The target is an ester cyclase from Sphingomonadaceae.

Target sequence: MSDLESIYRRYLAQCNERKFDELGEFMHDQLQLNGKAISRAGFADRLHSLIDAVPDFRWDLIDLVSSGCKLAVRNRTSGTPRTQWQGVEPNGNSVAVTELVFYTYRDGKIAEIWVLFDLAAIRAQLS

Starting binder sequence: MSEEELKRRAEEEEKALLKLKAKVREKLKEVLKEEYGAEYVAILFPDDDGELVKADFVDEEGNRYRVKILEIEFEGENIEDLKDVKIKDIEVER

Predicted structure:
Amino acid sequence: MSDLESIYRRYLAQCNERKFDELGEFMHDQLQLNGKAISRAGFADRLHSLIDAVPDFRWDLIDLVSSGCKLAVRNRTSGTPRTQWQGVEPNGNSVAVTELVFYTYRDGKIAEIWVLFDLAAIRAQLS
Amino acid sequence: MSEEELKRRAEEEEKALLKLKAKVREKLKEVLKEEYGAEYVAILFPDDDGELVKADFVDEEGNRYRVKILEIEFEGENIEDLKDVKIKDIEVER
């Protein structure tokens, strides 16, 4: 298991435990999210908003590849949305969809995140 | 001030900000539930000072609302003793 793989698994465990306000071990205080600058506090707030919308949300790591300071991840994300999520209204159904993420690490911490959810699957499952 | 001391202060400020946001988030949810009939509430704080706090919520009848909170009043200045949050005005988006 690569160093980035073990670090990422601990990070993901903290996210599943909702420890979003304790991410300083894993990410810089300023980072890029999908091409836009955001603080670690702002990123944590977005994660809190995600749990507001999908209280039982869970990340399950399916696959990852690392090379140098880059990490590519495929997660299964699941939960039962209670409010709008990813632009899609809830209907009482649970969803399980793929999340693809590209991370760039700098000095052992996340500096850049590119994340994409399978929006077509979300729409199909909540239709 | 040393670079290490600046980093420690920044971390303390970040922790304080996160505590404040958590308290405000819970108070806003309480107001939306009690005064606007919300059953489920998601709050998003803006990244930029000029943007409004947003909420997505669903009432007990399943009606869905997307709102921008135009004005919020706070009671209390101590994070641990924040007593009340009042929503003074909202804008509904559909």

All structures and effects on binding described here are computed estimates, untested by experiment.

Problem. The binder's loop residue F45 packs against target D45 and hydrogen-bonds to it through the backbone. Predict how F45→Q affects complex formation.

Solution. Complex formation is predicted to be disfavoured, so the starting binder remains the incumbent. Glutamine hydrogen-bonds to target D45 and S49, but the pose shifts. Despite a new salt bridge from binder K21 to target D45, losing contacts with target R40, D21 and H48 probably costs more.

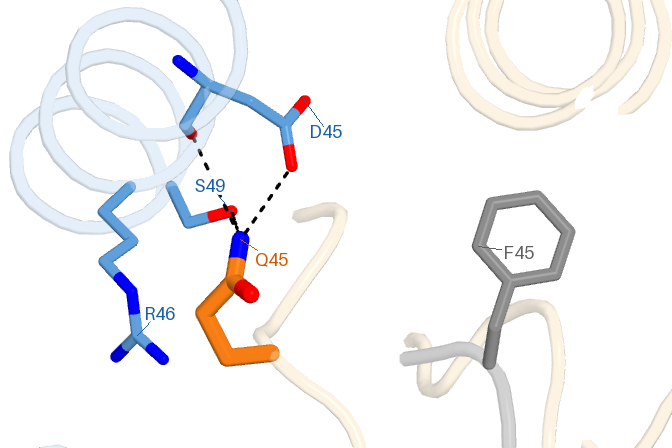
F45→Q near target D45, R46 and S49, with the old binder laid onto the new pose (old side chain gray, new orange, target blue). Each close-up shows one of several predicted models, with close polar atoms joined by dashes; the text follows the consensus of the predictions, so the two can differ.

Problem. K29, in the binder's first helix, forms a salt bridge with target D52. Would K29→R change binding?

Solution. Yes, predicted binding is far weaker, with no reliable pose. Arginine keeps the charge, so its bulkier tip may be the difficulty.

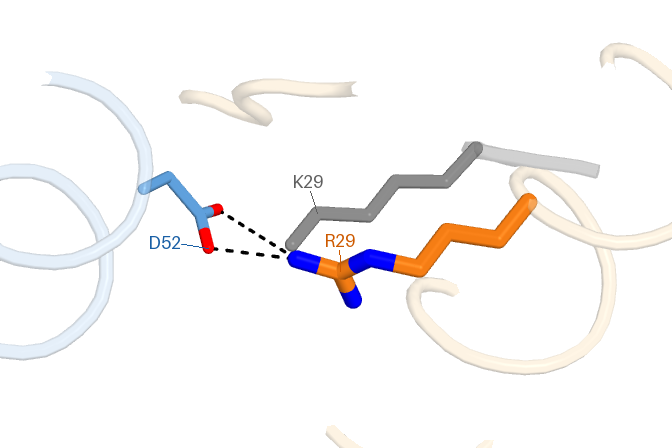
K29→R beside target D52.

Problem. V58, on the binder's second strand, rests against target T83. Would V58→F strengthen the grip?

Solution. No, the modelled grip weakens sharply and the binder finds no convincing placement. The ring may be too large to fit against this target loop.

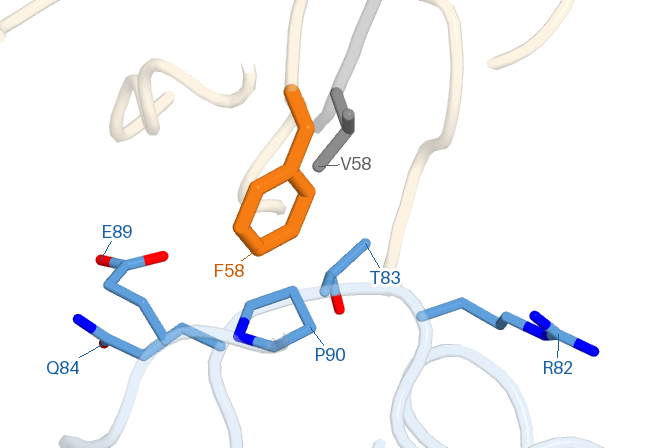
V58→F laid onto the earlier pose, near target R82, T83, Q84, E89 and P90.

Problem. The binder's helical R25 forms salt bridges with target D45 and D52 and lies against H48. Does R25→K make the binder stickier?

Solution. No, it is predicted to be much less sticky, and its position becomes uncertain. Lysine probably cannot replace arginine's reach and broad, flat tip.

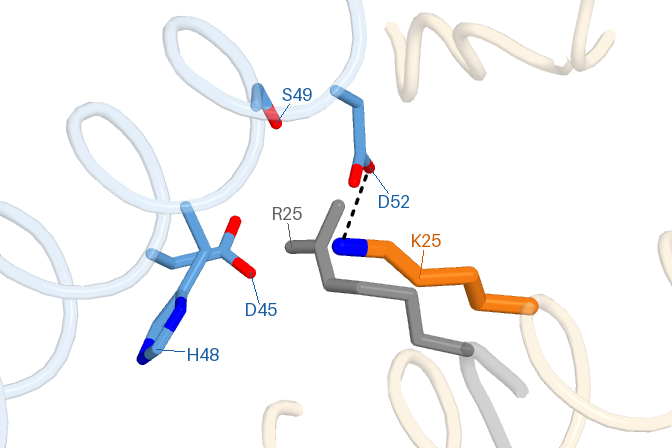
R25→K with target D45, H48, S49 and D52.

Problem. I43, on the binder's first strand, makes backbone hydrogen bonds to target S49 and D52. Predict the effect of I43→L on complex formation.

Solution. Complex formation is predicted to be strongly disfavoured, and no dependable pose emerges. Leucine lacks the beta branching that favours strands, which may unsettle this backbone.

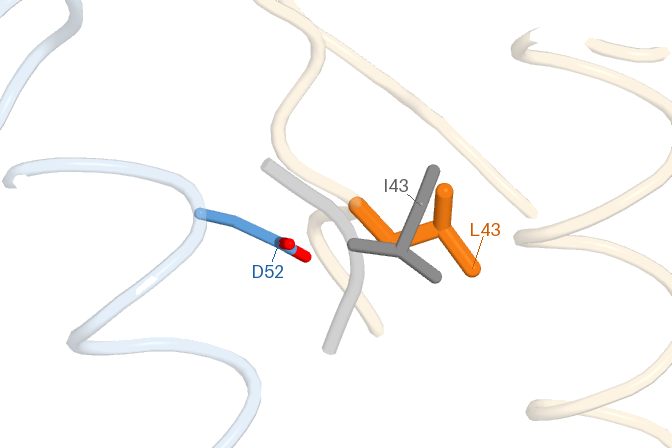
I43→L near target D52.

Problem. Would K29→Q, replacing the binder lysine paired with target D52, alter binding?

Solution. Yes, computed binding is much weaker, without a credible docked arrangement. Neutral glutamine cannot form the salt bridge, a plausible cause.

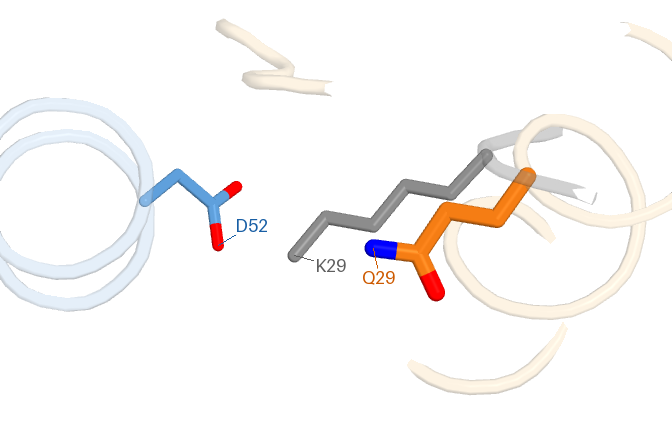
K29→Q beside target D52.

Problem. A42, on the binder's first strand, sits against target D52 and A53. Would A42→Y tighten the grip?

Solution. No, the predicted grip is far weaker and the model cannot settle on a pose. Tyrosine probably crowds a spot where alanine lets the strand approach the target helix.

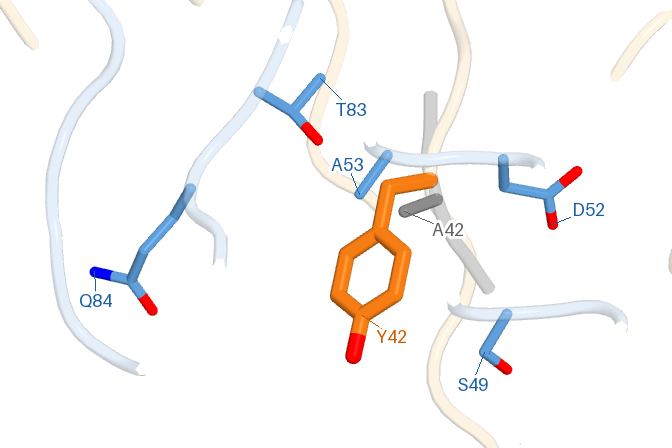
A42→Y among target S49, D52, A53, T83 and Q84.

Problem. Does K29→H, at the binder's salt bridge to target D52, make it stickier?

Solution. No, it is expected to be far less sticky, again with no trustworthy pose. Histidine is shorter and mostly neutral. Together, the three substitutions suggest that this position needs both lysine's charge and its slender shape.

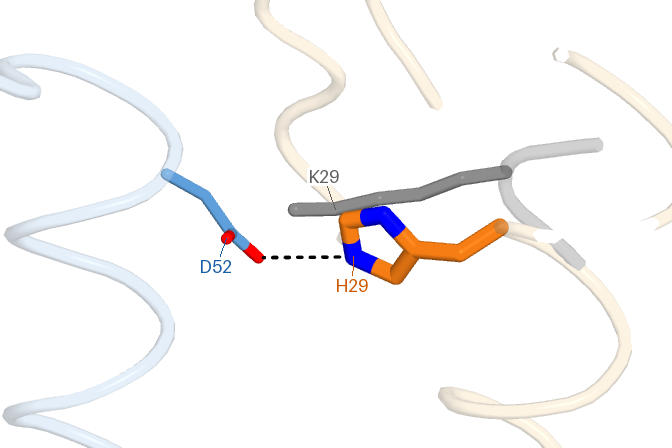
K29→H beside target D52.

Problem. Y40, on the binder's first strand, packs against target R82. Predict what Y40→K does to complex formation.

Solution. Complex formation is predicted to suffer greatly, leaving the placement unresolved. An aromatic ring suits an arginine neighbour, whereas lysine probably loses that packing and adds repulsion.

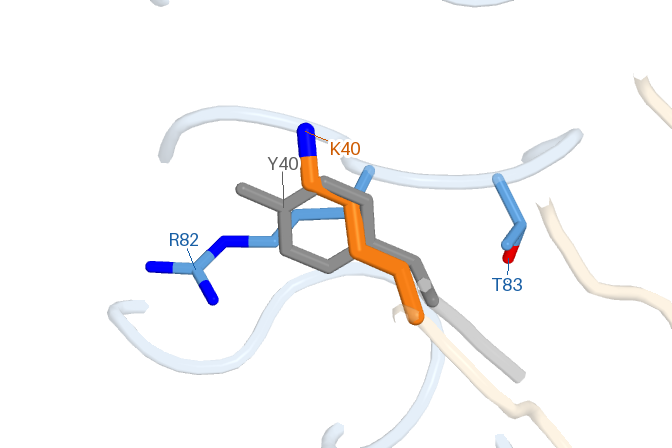
Y40→K near target R82 and T83.

Problem. Would I43→V, where the binder's strand backbone hydrogen-bonds to target S49 and D52, change binding?

Solution. Yes, predicted binding is stronger, and this design becomes the incumbent. The hydrogen bonds persist. Around target D45, binder K21 gains packing and a salt bridge, while R25 loses its bridge and F45 its backbone bond. Valine keeps the beta branching that leucine lacked, and its smaller size may let the strand seat better.

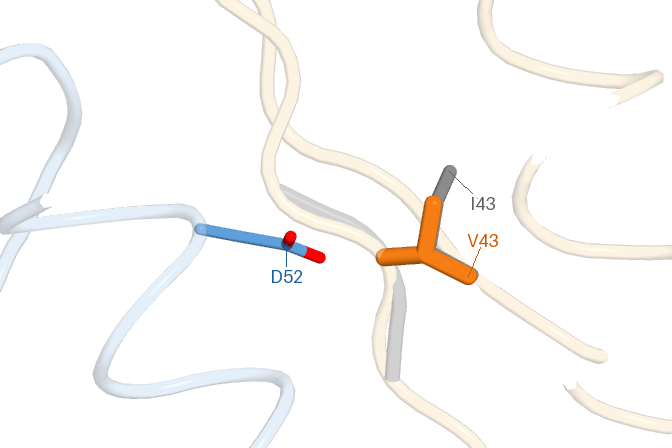
I43→V near target D52.

Problem. L44, on the binder's first strand, only grazes target S49. Would L44→R strengthen the grip of the V43 incumbent?

Solution. No, modelled binding stays roughly where it was, and the incumbent stands. Arginine also just brushes target S49, so it probably adds little. Binder R25 and F45 regain their bonds to target D45 as K21 loses its bridge.

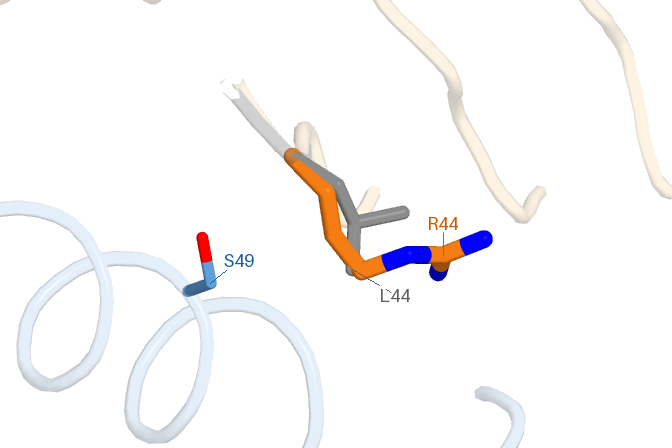
L44→R beside target S49.

Problem. D56, on the binder's second strand, lies at the fringe of target T83 and Q84. Does D56→T make the binder stickier?

Solution. No, it is predicted to be much less sticky. Threonine only skims target T83, and binder V58 loses its packing there, which may explain the drop. The bonds to target D45 rearrange as with L44→R, so they are an unlikely cause.

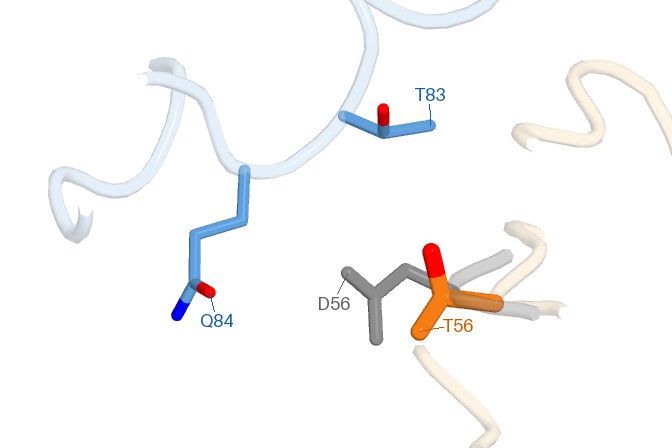
D56→T near target T83 and Q84.

Problem. E14, in the binder's first helix, forms a salt bridge with target R40. Predict how E14→F affects complex formation.

Solution. Complex formation is predicted to be heavily disfavoured. The ring leans on target A41, and binder R25 replaces K21 in bridging to target D45. The new packing apparently cannot repay the lost charge pair with target R40.

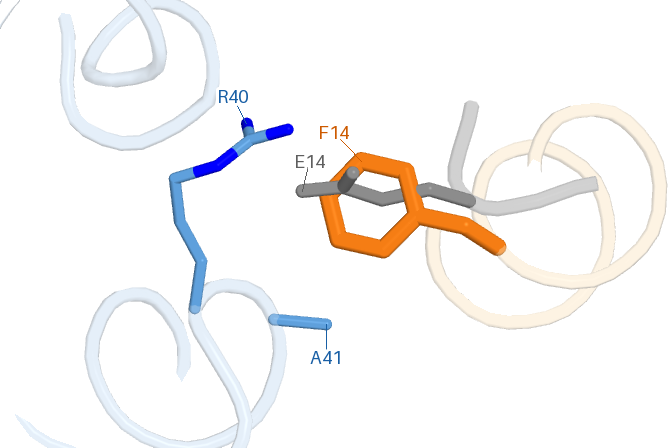
E14→F with target R40 and A41.

Problem. R66, on the binder's third strand, makes marginal contact with target Q84. Would R66→Y leave binding any different?

Solution. Yes, computed binding is weaker. Tyrosine sits at the edge of target Q84 and E89, and these faint contacts do not explain the loss.

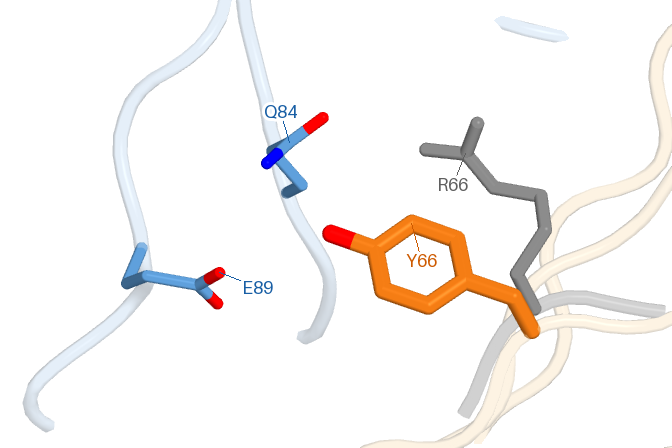
R66→Y near target Q84 and E89.

Problem. Would E14→D, shortening the binder's partner for target R40, strengthen the grip?

Solution. No, the predicted grip weakens. Aspartate touches target A41 but loses the salt bridge, probably for lack of reach. The bonds to target D45 again rearrange as with L44→R.

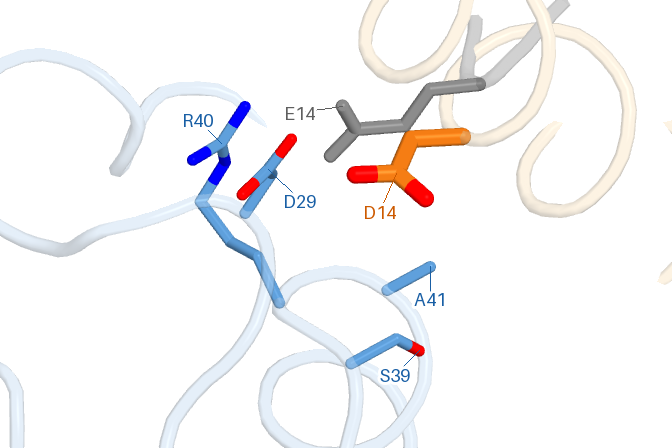
E14→D with target D29, S39, R40 and A41.

Problem. R64, on the binder's third strand, packs against target E89 and forms a salt bridge with it. Does R64→S make the binder stickier?

Solution. Yes, it is predicted to be stickier, and this design, which retains V43, becomes the incumbent. Serine hydrogen-bonds to target E89. A short polar side chain may fit this loop better than a long, flexible one, though the contacts alone do not establish why.

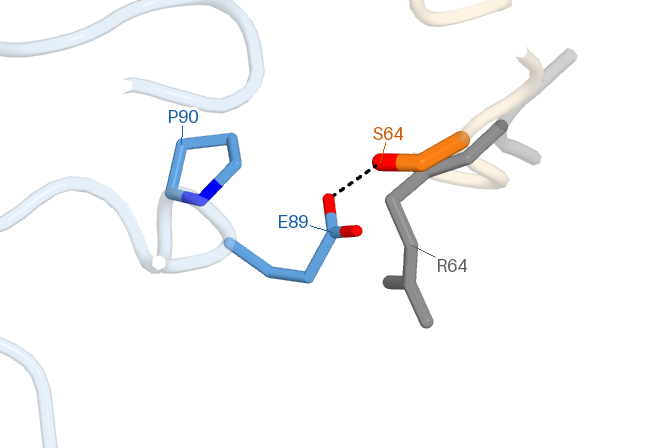
R64→S near target E89 and P90.

Problem. In the incumbent, the binder's helical K21 packs against target D45 and forms a salt bridge with it. Predict the effect of K21→R on complex formation.

Solution. Complex formation is predicted to be essentially unaffected, so lysine stays. Arginine instead hydrogen-bonds to the backbone of target A41, apparently an even trade.

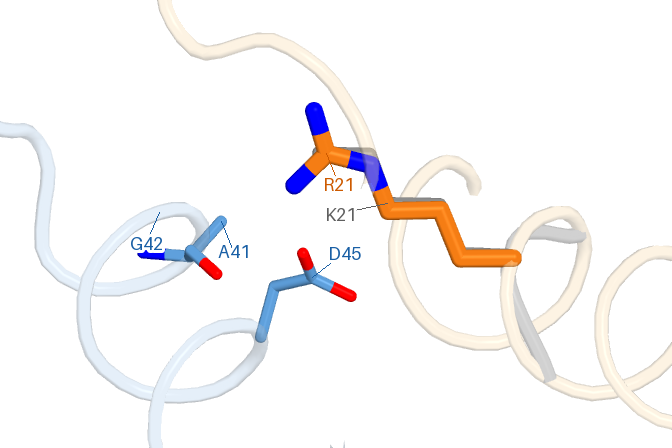
K21→R with target A41, G42 and D45.

The best design carries I43→V and R64→S. Its modelled interface is confident, and it is predicted to bind far better than the starting binder.

Final sequence: MSEEELKRRAEEEEKALLKLKAKVREKLKEVLKEEYGAEYVAVLFPDDDGELVKADFVDEEGNSYRVKILEIEFEGENIEDLKDVKIKDIEVER

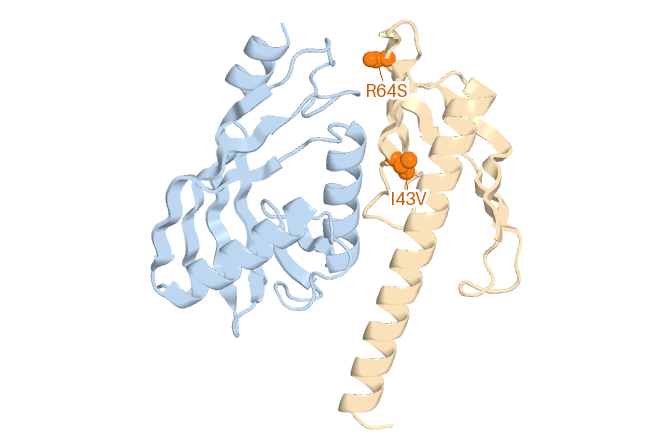
The final complex, with the target pale blue, the binder pale orange and the side chains that differ from the start as orange spheres.

Along the target's helical face, the predictions favour closely matched charges on the binder's first helix: glutamate at 14 for target R40, and arginine at 25 and lysine at 29 for target D52. Binder position 21 accepts lysine or arginine. The binder's first strand does best with a small residue at 42 and beta-branched valine at 43, whose backbone bonds to target S49 and D52. Phenylalanine is preferred to glutamine at binder position 45.

Against the target's loop, the predictions favour binder Y40 on target R82, compact V58 on target T83 with D56 retained nearby, and small, polar S64 at target E89. In the final model, binder R66 also hydrogen-bonds to target Q84, and binder R94 pairs with target E89. The changes to avoid are large rings at binder positions 42 and 58, leucine at 43, a positive charge facing target R82, and swaps at 14, 25 or 29, even those that preserve charge.